The surface this nanobody covers is a patch of helix, strand and loop on a VRR-NUC domain-containing protein from Bacillota. Every structure and outcome below is a computational prediction, judged at the interface, and none is a measurement.

Target sequence, possibly one domain of the protein: MKAPSESAEQIELFRWAGYSRGKYPELELMHHIPNGGKRSEIEAARFKREGVLAGVSDIFLPVARGKYHGLYIEMKAQKGKVSDHQKWWIEEVTKQGYLAEVCYGWEMAKDVIVNYLEVTL

Starting nanobody: QVQLVESGGGLVQPRGSLRLSCAASGFTSGIIIMSWYRQAPGKEREMVSTIFLLTGRTNYSDSVKGRFTISRDNAKNTVYLHMNSLKPEDTAVYYCNATSGSYNPWGQGTQVTVSS

Predicted structure:
Amino acid sequence: MKAPSESAEQIELFRWAGYSRGKYPELELMHHIPNGGKRSEIEAARFKREGVLAGVSDIFLPVARGKYHGLYIEMKAQKGKVSDHQKWWIEEVTKQGYLAEVCYGWEMAKDVIVNYLEVTL
Amino acid sequence: QVQLVESGGGLVQPRGSLRLSCAASGFTSGIIIMSWYRQAPGKEREMVSTIFLLTGRTNYSDSVKGRFTISRDNAKNTVYLHMNSLKPEDTAVYYCNATSGSYNPWGQGTQVTVSS
Repeated sequence: MKAPSESAEQIELFRWAGYSRGKYPELELMHHIPNGGKRSEIEAARFKREGVLAGVSDIFLPVARGKYHGLYIEMKAQKGKVSDHQKWWIEEVTKQGYLAEVCYGWEMAKDVIVNYLEVTL
Repeated sequence: QVQLVESGGGLVQPRGSLRLSCAASGFTSGIIIMSWYRQAPGKEREMVSTIFLLTGRTNYSDSVKGRFTISRDNAKNTVYLHMNSLKPEDTAVYYCNATSGSYNPWGQGTQVTVSS
């Protein structure tokens, strides 16, 4: 059986988030930032003019906890690699007071999100 | 740059105790997860214990629950694995792993050998 793709992992995470809104209402604000995907040259040029930025993490939870202004998650399949653009984004938003983490698989991402939401204010 | 250094392994008799240490250095982002894994010869590396540093919440594999305790030193970037009631089946190389931003490094491992 082949390992789940990054997309399959992300789908599972959002399925979990949907089921978990009763316990964690803040998950209503969690969303995917679509930076990837196949595009024509014309579409890619338009998106770039519209402000698409390489390296932006796949998932954002705009909920403050403790010293953090919000949580970014870069979703990866189990053996996925982090690009230089993704490292740059993670480093830069960390400087701005966000927590930003690479998560390998949806269960790791779930654990990070739950622990983040459970930080005492 | 980022480093995890395990220590505290050794040879111990059954029902004995050991304390493993994992010292972290070189991290610019906060560490949010630290874990202990182990690998016996011919087996896959397996999770032993995890601590989520944001909350202090801990998890243990069923095989070590009740015998091992993971803890942290607030003054240092160091976690410990307190191993009690050791059995021959606990013999393995024990590895530390951390999660911090884009980094998920592993230590070099420390050998634990339990023999009568």

Residues are numbered sequentially along each chain, without an antibody numbering scheme. At the start, the binder's CDR1 loop rests on target E101 and V112, CDR2 lies along the helix bearing target D111, N115 and E118, and CDR3 meets the strand at target E101 and V102. Each round mutates the template, meaning the best binder so far, and is compared with it.

Problem: Would the T55→G + S102→E variant be predicted to bind less well than the template?

Solution: Yes, far weaker binding is predicted, and the variant cannot be placed reliably on the target. In the template, T55 in CDR2 hydrogen-bonds to target N115 and leans on target E118, and glycine has no side chain for either job. Binder S102 in CDR3 grazes target V82, K87, I90 and V102, a largely nonpolar spot that may not suit a charge. Either mutation could be responsible.

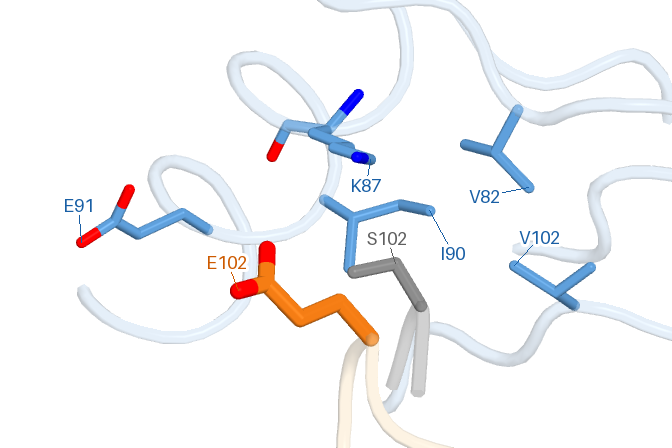
S102→E near target V82, K87, I90 and V102, with the old side chain gray, the new one orange and target residues blue. These views use one predicted model apiece and draw its polar contacts as dashes; only those that persist from model to model count as bonds in the text.

Problem: True or false: S29→N + G30→S would cost the binder some of its predicted binding.

Solution: False; it is predicted to gain binding. In CDR1, S29 only brushes target T94, whereas the longer N29 hydrogen-bonds to target E91. Binder G30 has no stable partner, while S30 lightly meets target K67, Y68 and E101. Small polar groups seem to suit this edge of the site, though the credit cannot be divided. Both mutations enter the template.

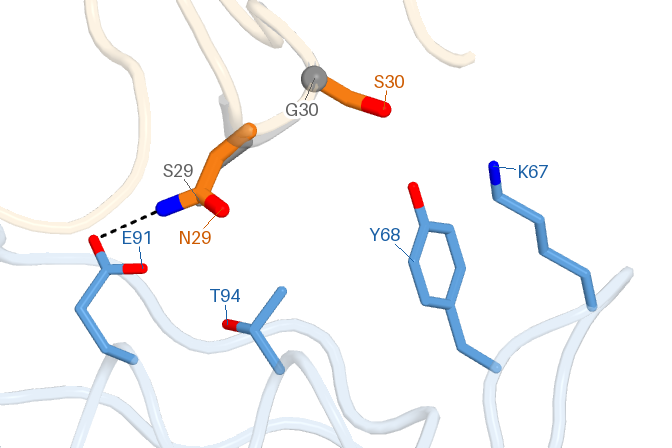
S29→N + G30→S with target K67, Y68, E91 and T94.

Problem: Should I expect F52→G + R57→N to boost binding?

Solution: No, expect a steep decline. In CDR2, the F52 ring lies against target D111 and N115, while glycine hardly reaches N115. Binder R57 forms a salt bridge with target E118, which asparagine reduces to a hydrogen bond. Binder I33 and L54 gain contacts with that helix, but binder I32 and S102 lose contacts of their own. Shrinking both side chains plausibly leaves too little covering the helix.

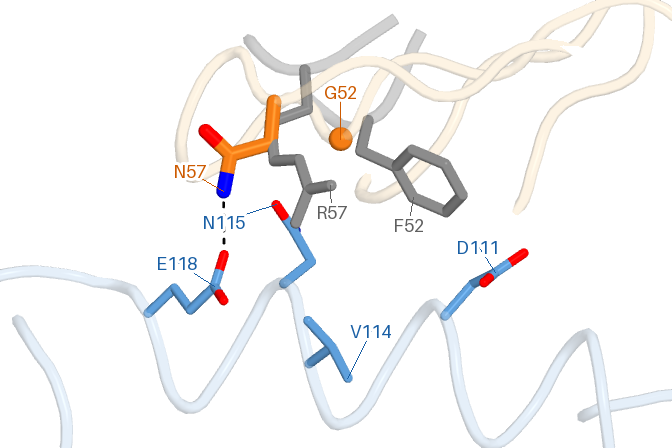
F52→G + R57→N with target D111, V114, N115 and E118.

Problem: Would weaker binding be predicted for I32→Y + G101→K?

Solution: Yes, much weaker binding is predicted, with no dependable model of the complex. Binder I32 in CDR1 nestles against target L99, E101 and V112. Binder G101 in CDR3 uses its backbone to hydrogen-bond with target E101 and the backbone of target V102. Both sit close to the strand, so either larger replacement may crowd it.

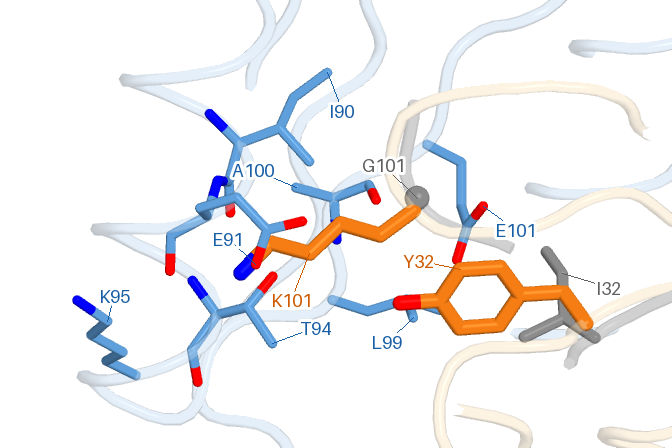
I32→Y + G101→K overlaid on the template's pose, near target I90, L99, A100 and E101.

Problem: True or false: S100→N + Y103→N would cost the binder some predicted binding.

Solution: True, a large loss is predicted, and the binding position becomes uncertain. In the template's CDR3, S100 just skims target E101 and Y103 just skims target E91. Such light contacts do not explain the loss; a change in loop shape is one possibility.

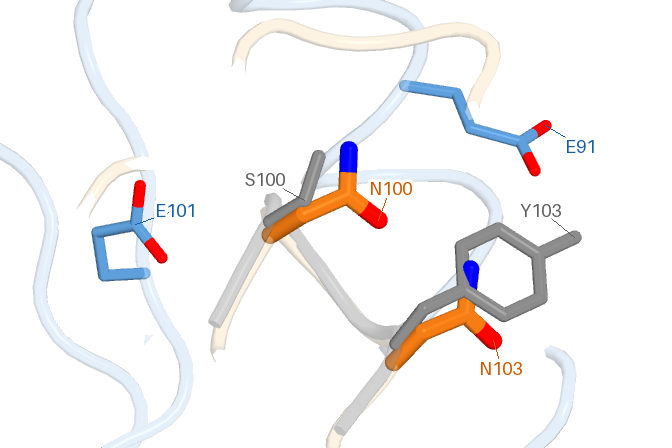
S100→N + Y103→N with target E91 and E101.

Problem: Should I expect F52→H + R57→E to boost binding?

Solution: No, expect a sharp drop, with no trustworthy placement of the binder. Histidine puts a smaller, more polar ring where binder F52 meets target D111 and N115. Glutamate reverses the charge that pairs binder R57 with target E118. Repulsion from this acidic helix face is a reasonable inference, although the histidine may also contribute.

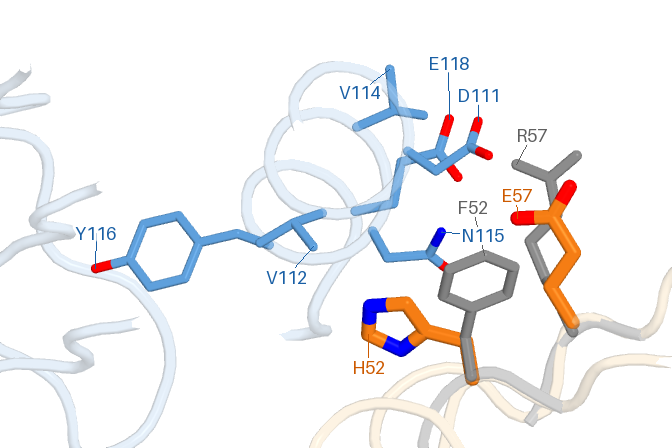
F52→H + R57→E overlaid on the template's pose, beside target D111, N115 and E118.

Problem: Would the S30→E + G101→F variant be expected to bind less well than the template?

Solution: Yes, far poorer binding is expected, and no convincing complex emerges. Binder S30 lies near target K67, Y68 and E101, so a glutamate could meet either charge. Phenylalanine adds a bulky ring where binder G101 bonds to the target strand. Crowding there would fit round 4, but neither round changes that glycine alone.

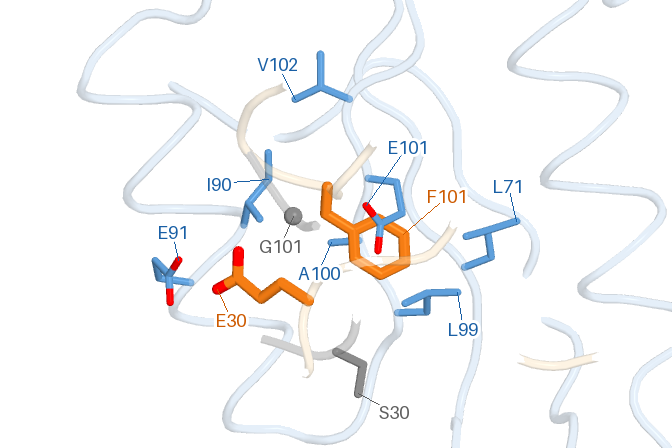
S30→E + G101→F overlaid on the template's pose, near target I90, A100, E101 and V102.

Problem: True or false: T99→S would cost the binder some predicted binding.

Solution: False; the prediction is a gain. Binder T99 in CDR3 presses against target M108, while serine, one methyl group smaller, only brushes target M108 and E101. Lighter contact does not by itself explain the improvement, but the smaller residue may let the loop settle more comfortably. T99→S joins the template.

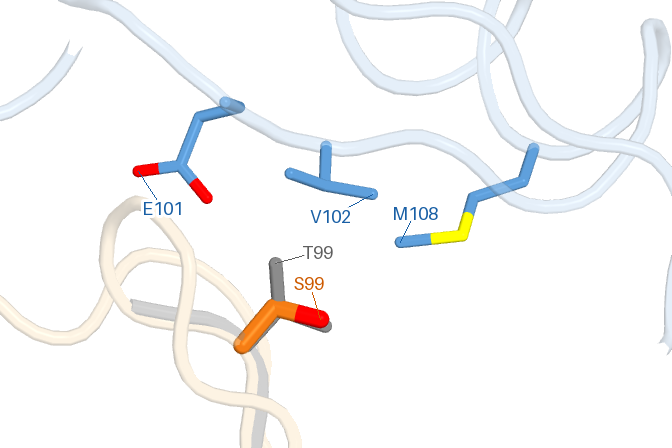
T99→S with target E101, V102 and M108.

Problem: Should I expect L54→Y + S102→V to boost binding?

Solution: No, expect a large decline and an unresolved binding position. Binder L54 in CDR2 makes a hydrophobic contact with target V119, where a rigid tyrosine ring may fit poorly. Valine at binder position 102 looks compatible with target V82 and I90, but it removes a hydroxyl and adds branching near the backbone. The two effects cannot be separated.

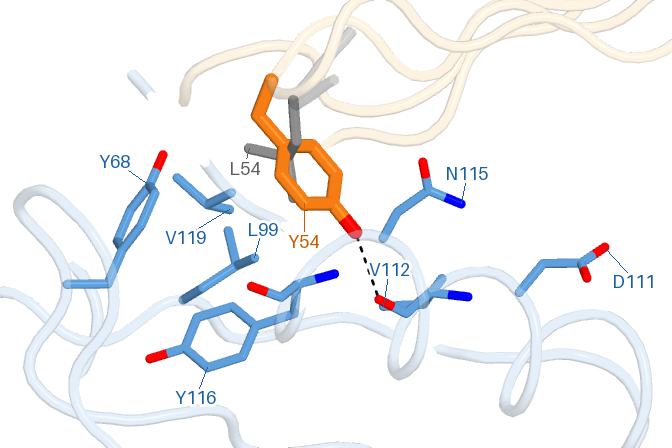
L54→Y among target Y68, N115, Y116 and V119.

Problem: Would weaker binding be expected from I32→P + Y103→G?

Solution: Yes, much weaker binding is expected, and the binder finds no well-defined seat. Proline replaces the isoleucine that fits against target L99, E101 and V112, and it constrains the CDR1 backbone. Glycine removes a ring that scarcely meets target E91 and may loosen CDR3. Either loop could lose its shape.

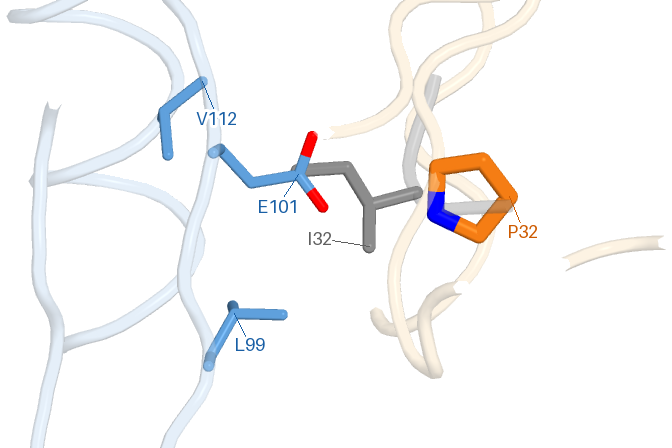
I32→P overlaid on the template's pose, with target L99, E101 and V112.

Problem: True or false: L54→A + S99→Y would cost the binder some predicted binding.

Solution: True, a heavy loss is predicted, and the modelled complex is unreliable. Alanine is probably too short to keep binder L54's contact with target V119. Tyrosine brings a large ring beside target E101 and M108, where round 8 favors serine over even threonine. A gap and a clash are both plausible.

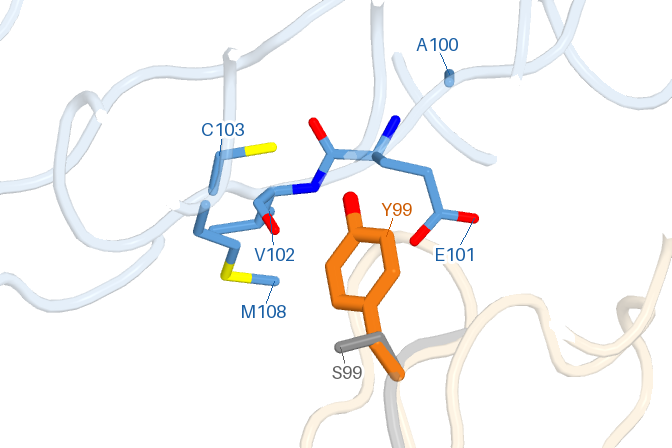
S99→Y overlaid on the template's pose, near target E101, V102 and M108.

Problem: Should I expect L54→F + S100→T to boost binding?

Solution: No, expect a steep fall, again without a credible placement. Phenylalanine keeps binder position 54 hydrophobic but presents a different shape to target V119. Threonine adds a methyl where binder S100 grazes target E101. Tyrosine, alanine and phenylalanine have each accompanied a loss, suggesting that leucine's shape matters, though each comes with a second mutation.

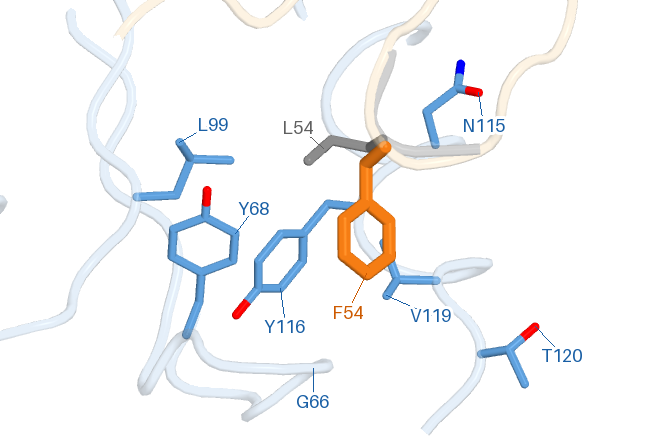
L54→F overlaid on the template's pose, among target Y68, N115, Y116 and V119.

Problem: Would the T55→S variant be predicted to bind less well than the template?

Solution: Yes, far weaker binding is predicted. Serine keeps the hydrogen bond and close contact with target N115 but no longer rests on target E118. A new hydrogen bond from binder S99 to target E101 does not compensate. This lone mutation isolates threonine's methyl group, which may fill space against the helix or steady CDR2.

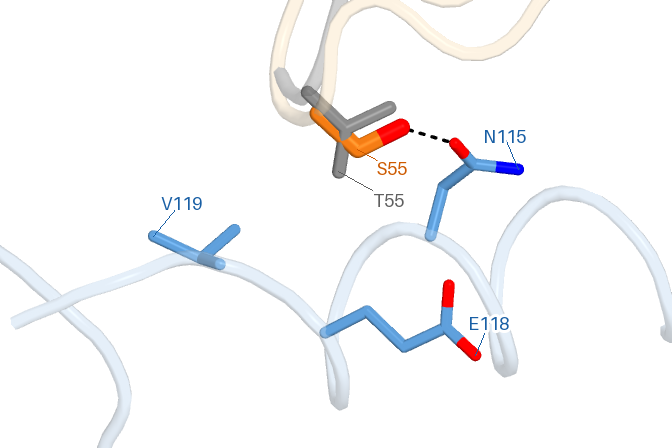
T55→S with target N115, E118 and V119.

Problem: True or false: I32→P + R57→G would cost the binder some predicted binding.

Solution: True, the predicted loss is large. Binder P32 only skims target L99 and E101, without isoleucine's contact to target V112, and binder G57 gives up the salt bridge to target E118. Binder L54 and T55 lose contact with target V119 and E118 respectively, and binder G101 loses its backbone bond to target V102. Binder N59 and S99 gain hydrogen bonds to target D111 and E101, but the disturbance across the loops appears to outweigh them.

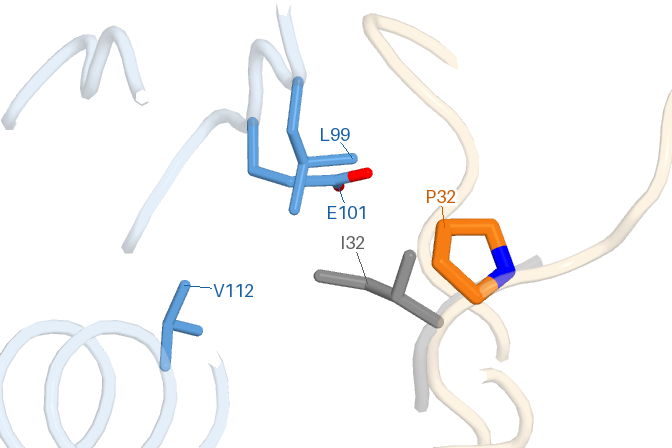
I32→P with target L99, E101 and V112.

Problem: Should I expect F52→G + R57→Y to boost binding?

Solution: Yes, a boost is predicted. Binder F52's contact with target D111 and the R57 salt bridge to target E118 both disappear. Instead, binder Y57 spreads across target D111, V114 and N115 and hydrogen-bonds to target K110 and D111. Binder I33 gains target M108 and V112, and binder I32 gains a backbone hydrogen bond to target N115. Close contacts are lost between binder I32 and target V112, and between binder T55 and target N115.

Round 3 pairs the same glycine with asparagine, on an earlier template, and fares far worse. The contrast suggests that tyrosine supplies the coverage, perhaps using room vacated by binder F52. Both mutations enter the template.

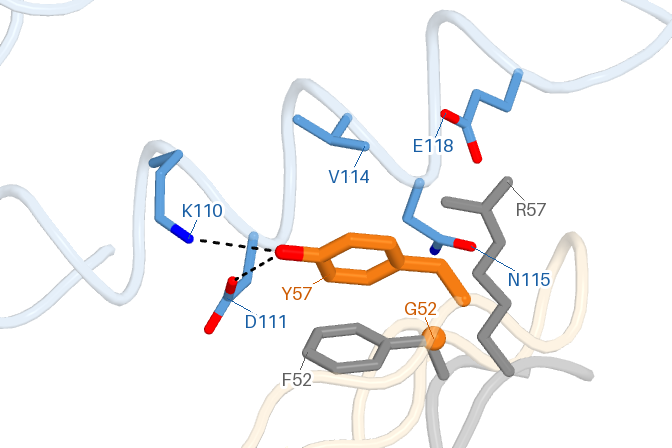
F52→G + R57→Y with target K110, D111, V114, N115 and E118.

Problem: Would weaker binding be predicted for S100→R?

Solution: No, comparable binding is predicted. Arginine turns a glancing contact with target E101 into a salt bridge. Meanwhile binder I33 trades target M108 for D111, and binder S102 slips off target K87. The gains and losses may cancel, and the template keeps its serine.

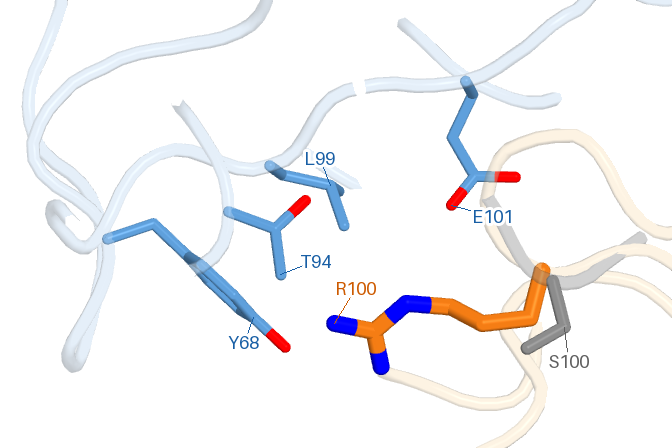
S100→R with target Y68, T94, L99 and E101.

Problem: True or false: T55→M + N104→S would cost the binder some predicted binding.

Solution: True, a major loss is predicted, with no reliable bound arrangement. Binder T55 now hydrogen-bonds to target N115 through both backbone and side chain and sits against target E118 and V119. Methionine is longer and lacks the hydroxyl. Serine shortens binder N104, which lies against target Y104 from CDR3. Round 13 makes position 55 the likelier cause, without proving it.

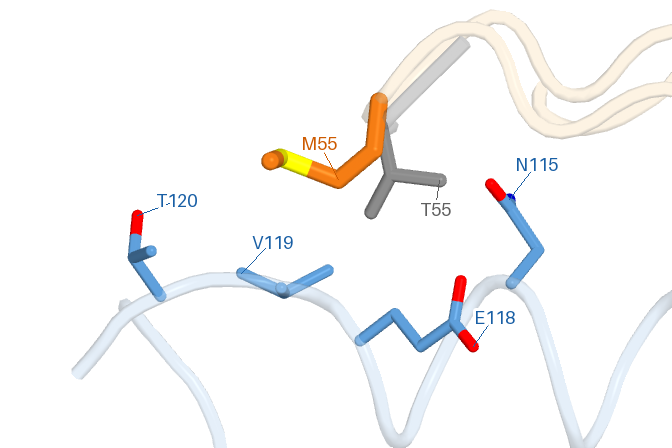
T55→M with target N115, E118 and V119.

Problem: Should I expect S30→R + G101→D to boost binding?

Solution: No, expect a marked decline. Binder R30 hydrogen-bonds to target Y68 but brings positive charge close to target K67. Binder D101 loses glycine's backbone bonds and only brushes the strand, while binder S100 takes over the bond to target V102. Binder L54 loses its backbone bond to target N115, and binder Y57 and S102 also lose contacts. Charge repulsion and a shifted CDR3 could both contribute.

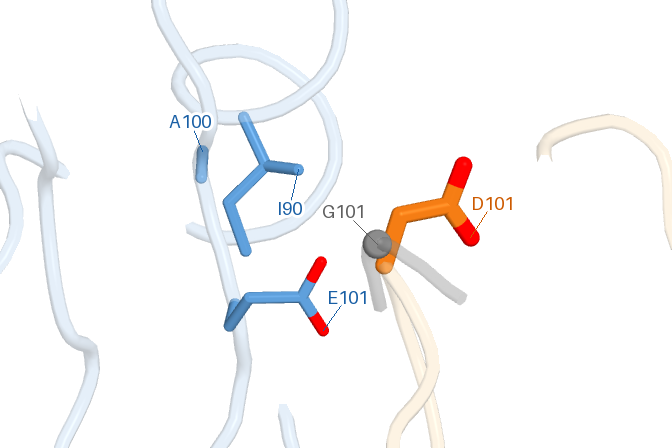
G101→D with target I90, A100 and E101.

Problem: Would the L53→T + N104→Y variant be expected to bind less well than the template?

Solution: No, similar binding is expected. Binder position 53 in CDR2 hardly meets target N115 as either leucine or threonine. Binder Y104 keeps asparagine's contact with target Y104 and adds target M108, but binder S102 loses target K87. The extra aromatic surface brings no clear net benefit in this pair, so the template is unchanged.

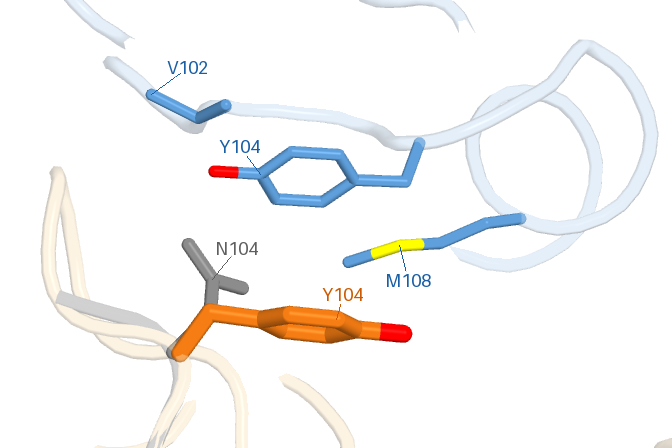
N104→Y with target V102, Y104 and M108.

The best design overall is the one from round 15, carrying S29→N + G30→S + F52→G + R57→Y + T99→S. It is predicted to bind far better than the starting nanobody, and its interface is modelled with confidence.

Final nanobody: QVQLVESGGGLVQPRGSLRLSCAASGFTNSIIIMSWYRQAPGKEREMVSTIGLLTGYTNYSDSVKGRFTISRDNAKNTVYLHMNSLKPEDTAVYYCNASSGSYNPWGQGTQVTVSS

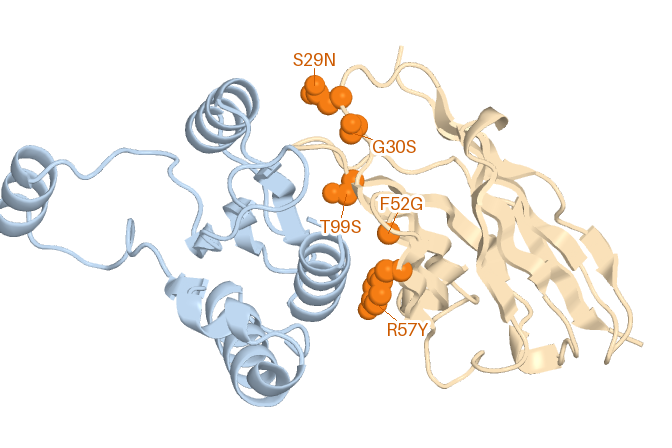
The whole final complex, with the target pale blue, the binder pale orange and side chains that differ from the start as orange spheres.

Along the target helix from K110 to E118, the predictions favor close coverage combined with hydrogen bonds. Tyrosine at binder position 57, paired with glycine at 52, provides both, and binder T50 and N59 add contacts to target D111. Threonine is preferred at binder position 55, where even serine is predicted to be costly. Binder L54, I32 and I33 supply branched hydrophobic side chains for target V119, L99, M108 and V112.

At the target strand, the predictions favor small residues that let the backbones meet. Binder G101 bonds to target E101 and V102, and binder S99 hydrogen-bonds to target E101 in the final model. On either side, binder S102 rests on target K87 and I90, and binder N104 on target Y104. Small polar residues also suit binder positions 29 and 30, although N29's bond to target E91 is not among the final model's main contacts.

The predictions argue against bulk at binder positions 99 and 101, proline at 32, replacements for L54, and like charges near target K67 or E118, though these warnings rest largely on paired mutations. Salt bridges appear to count for less here than fit: the one to target E118 can be traded away, and adding one to target E101 leaves predicted binding about the same.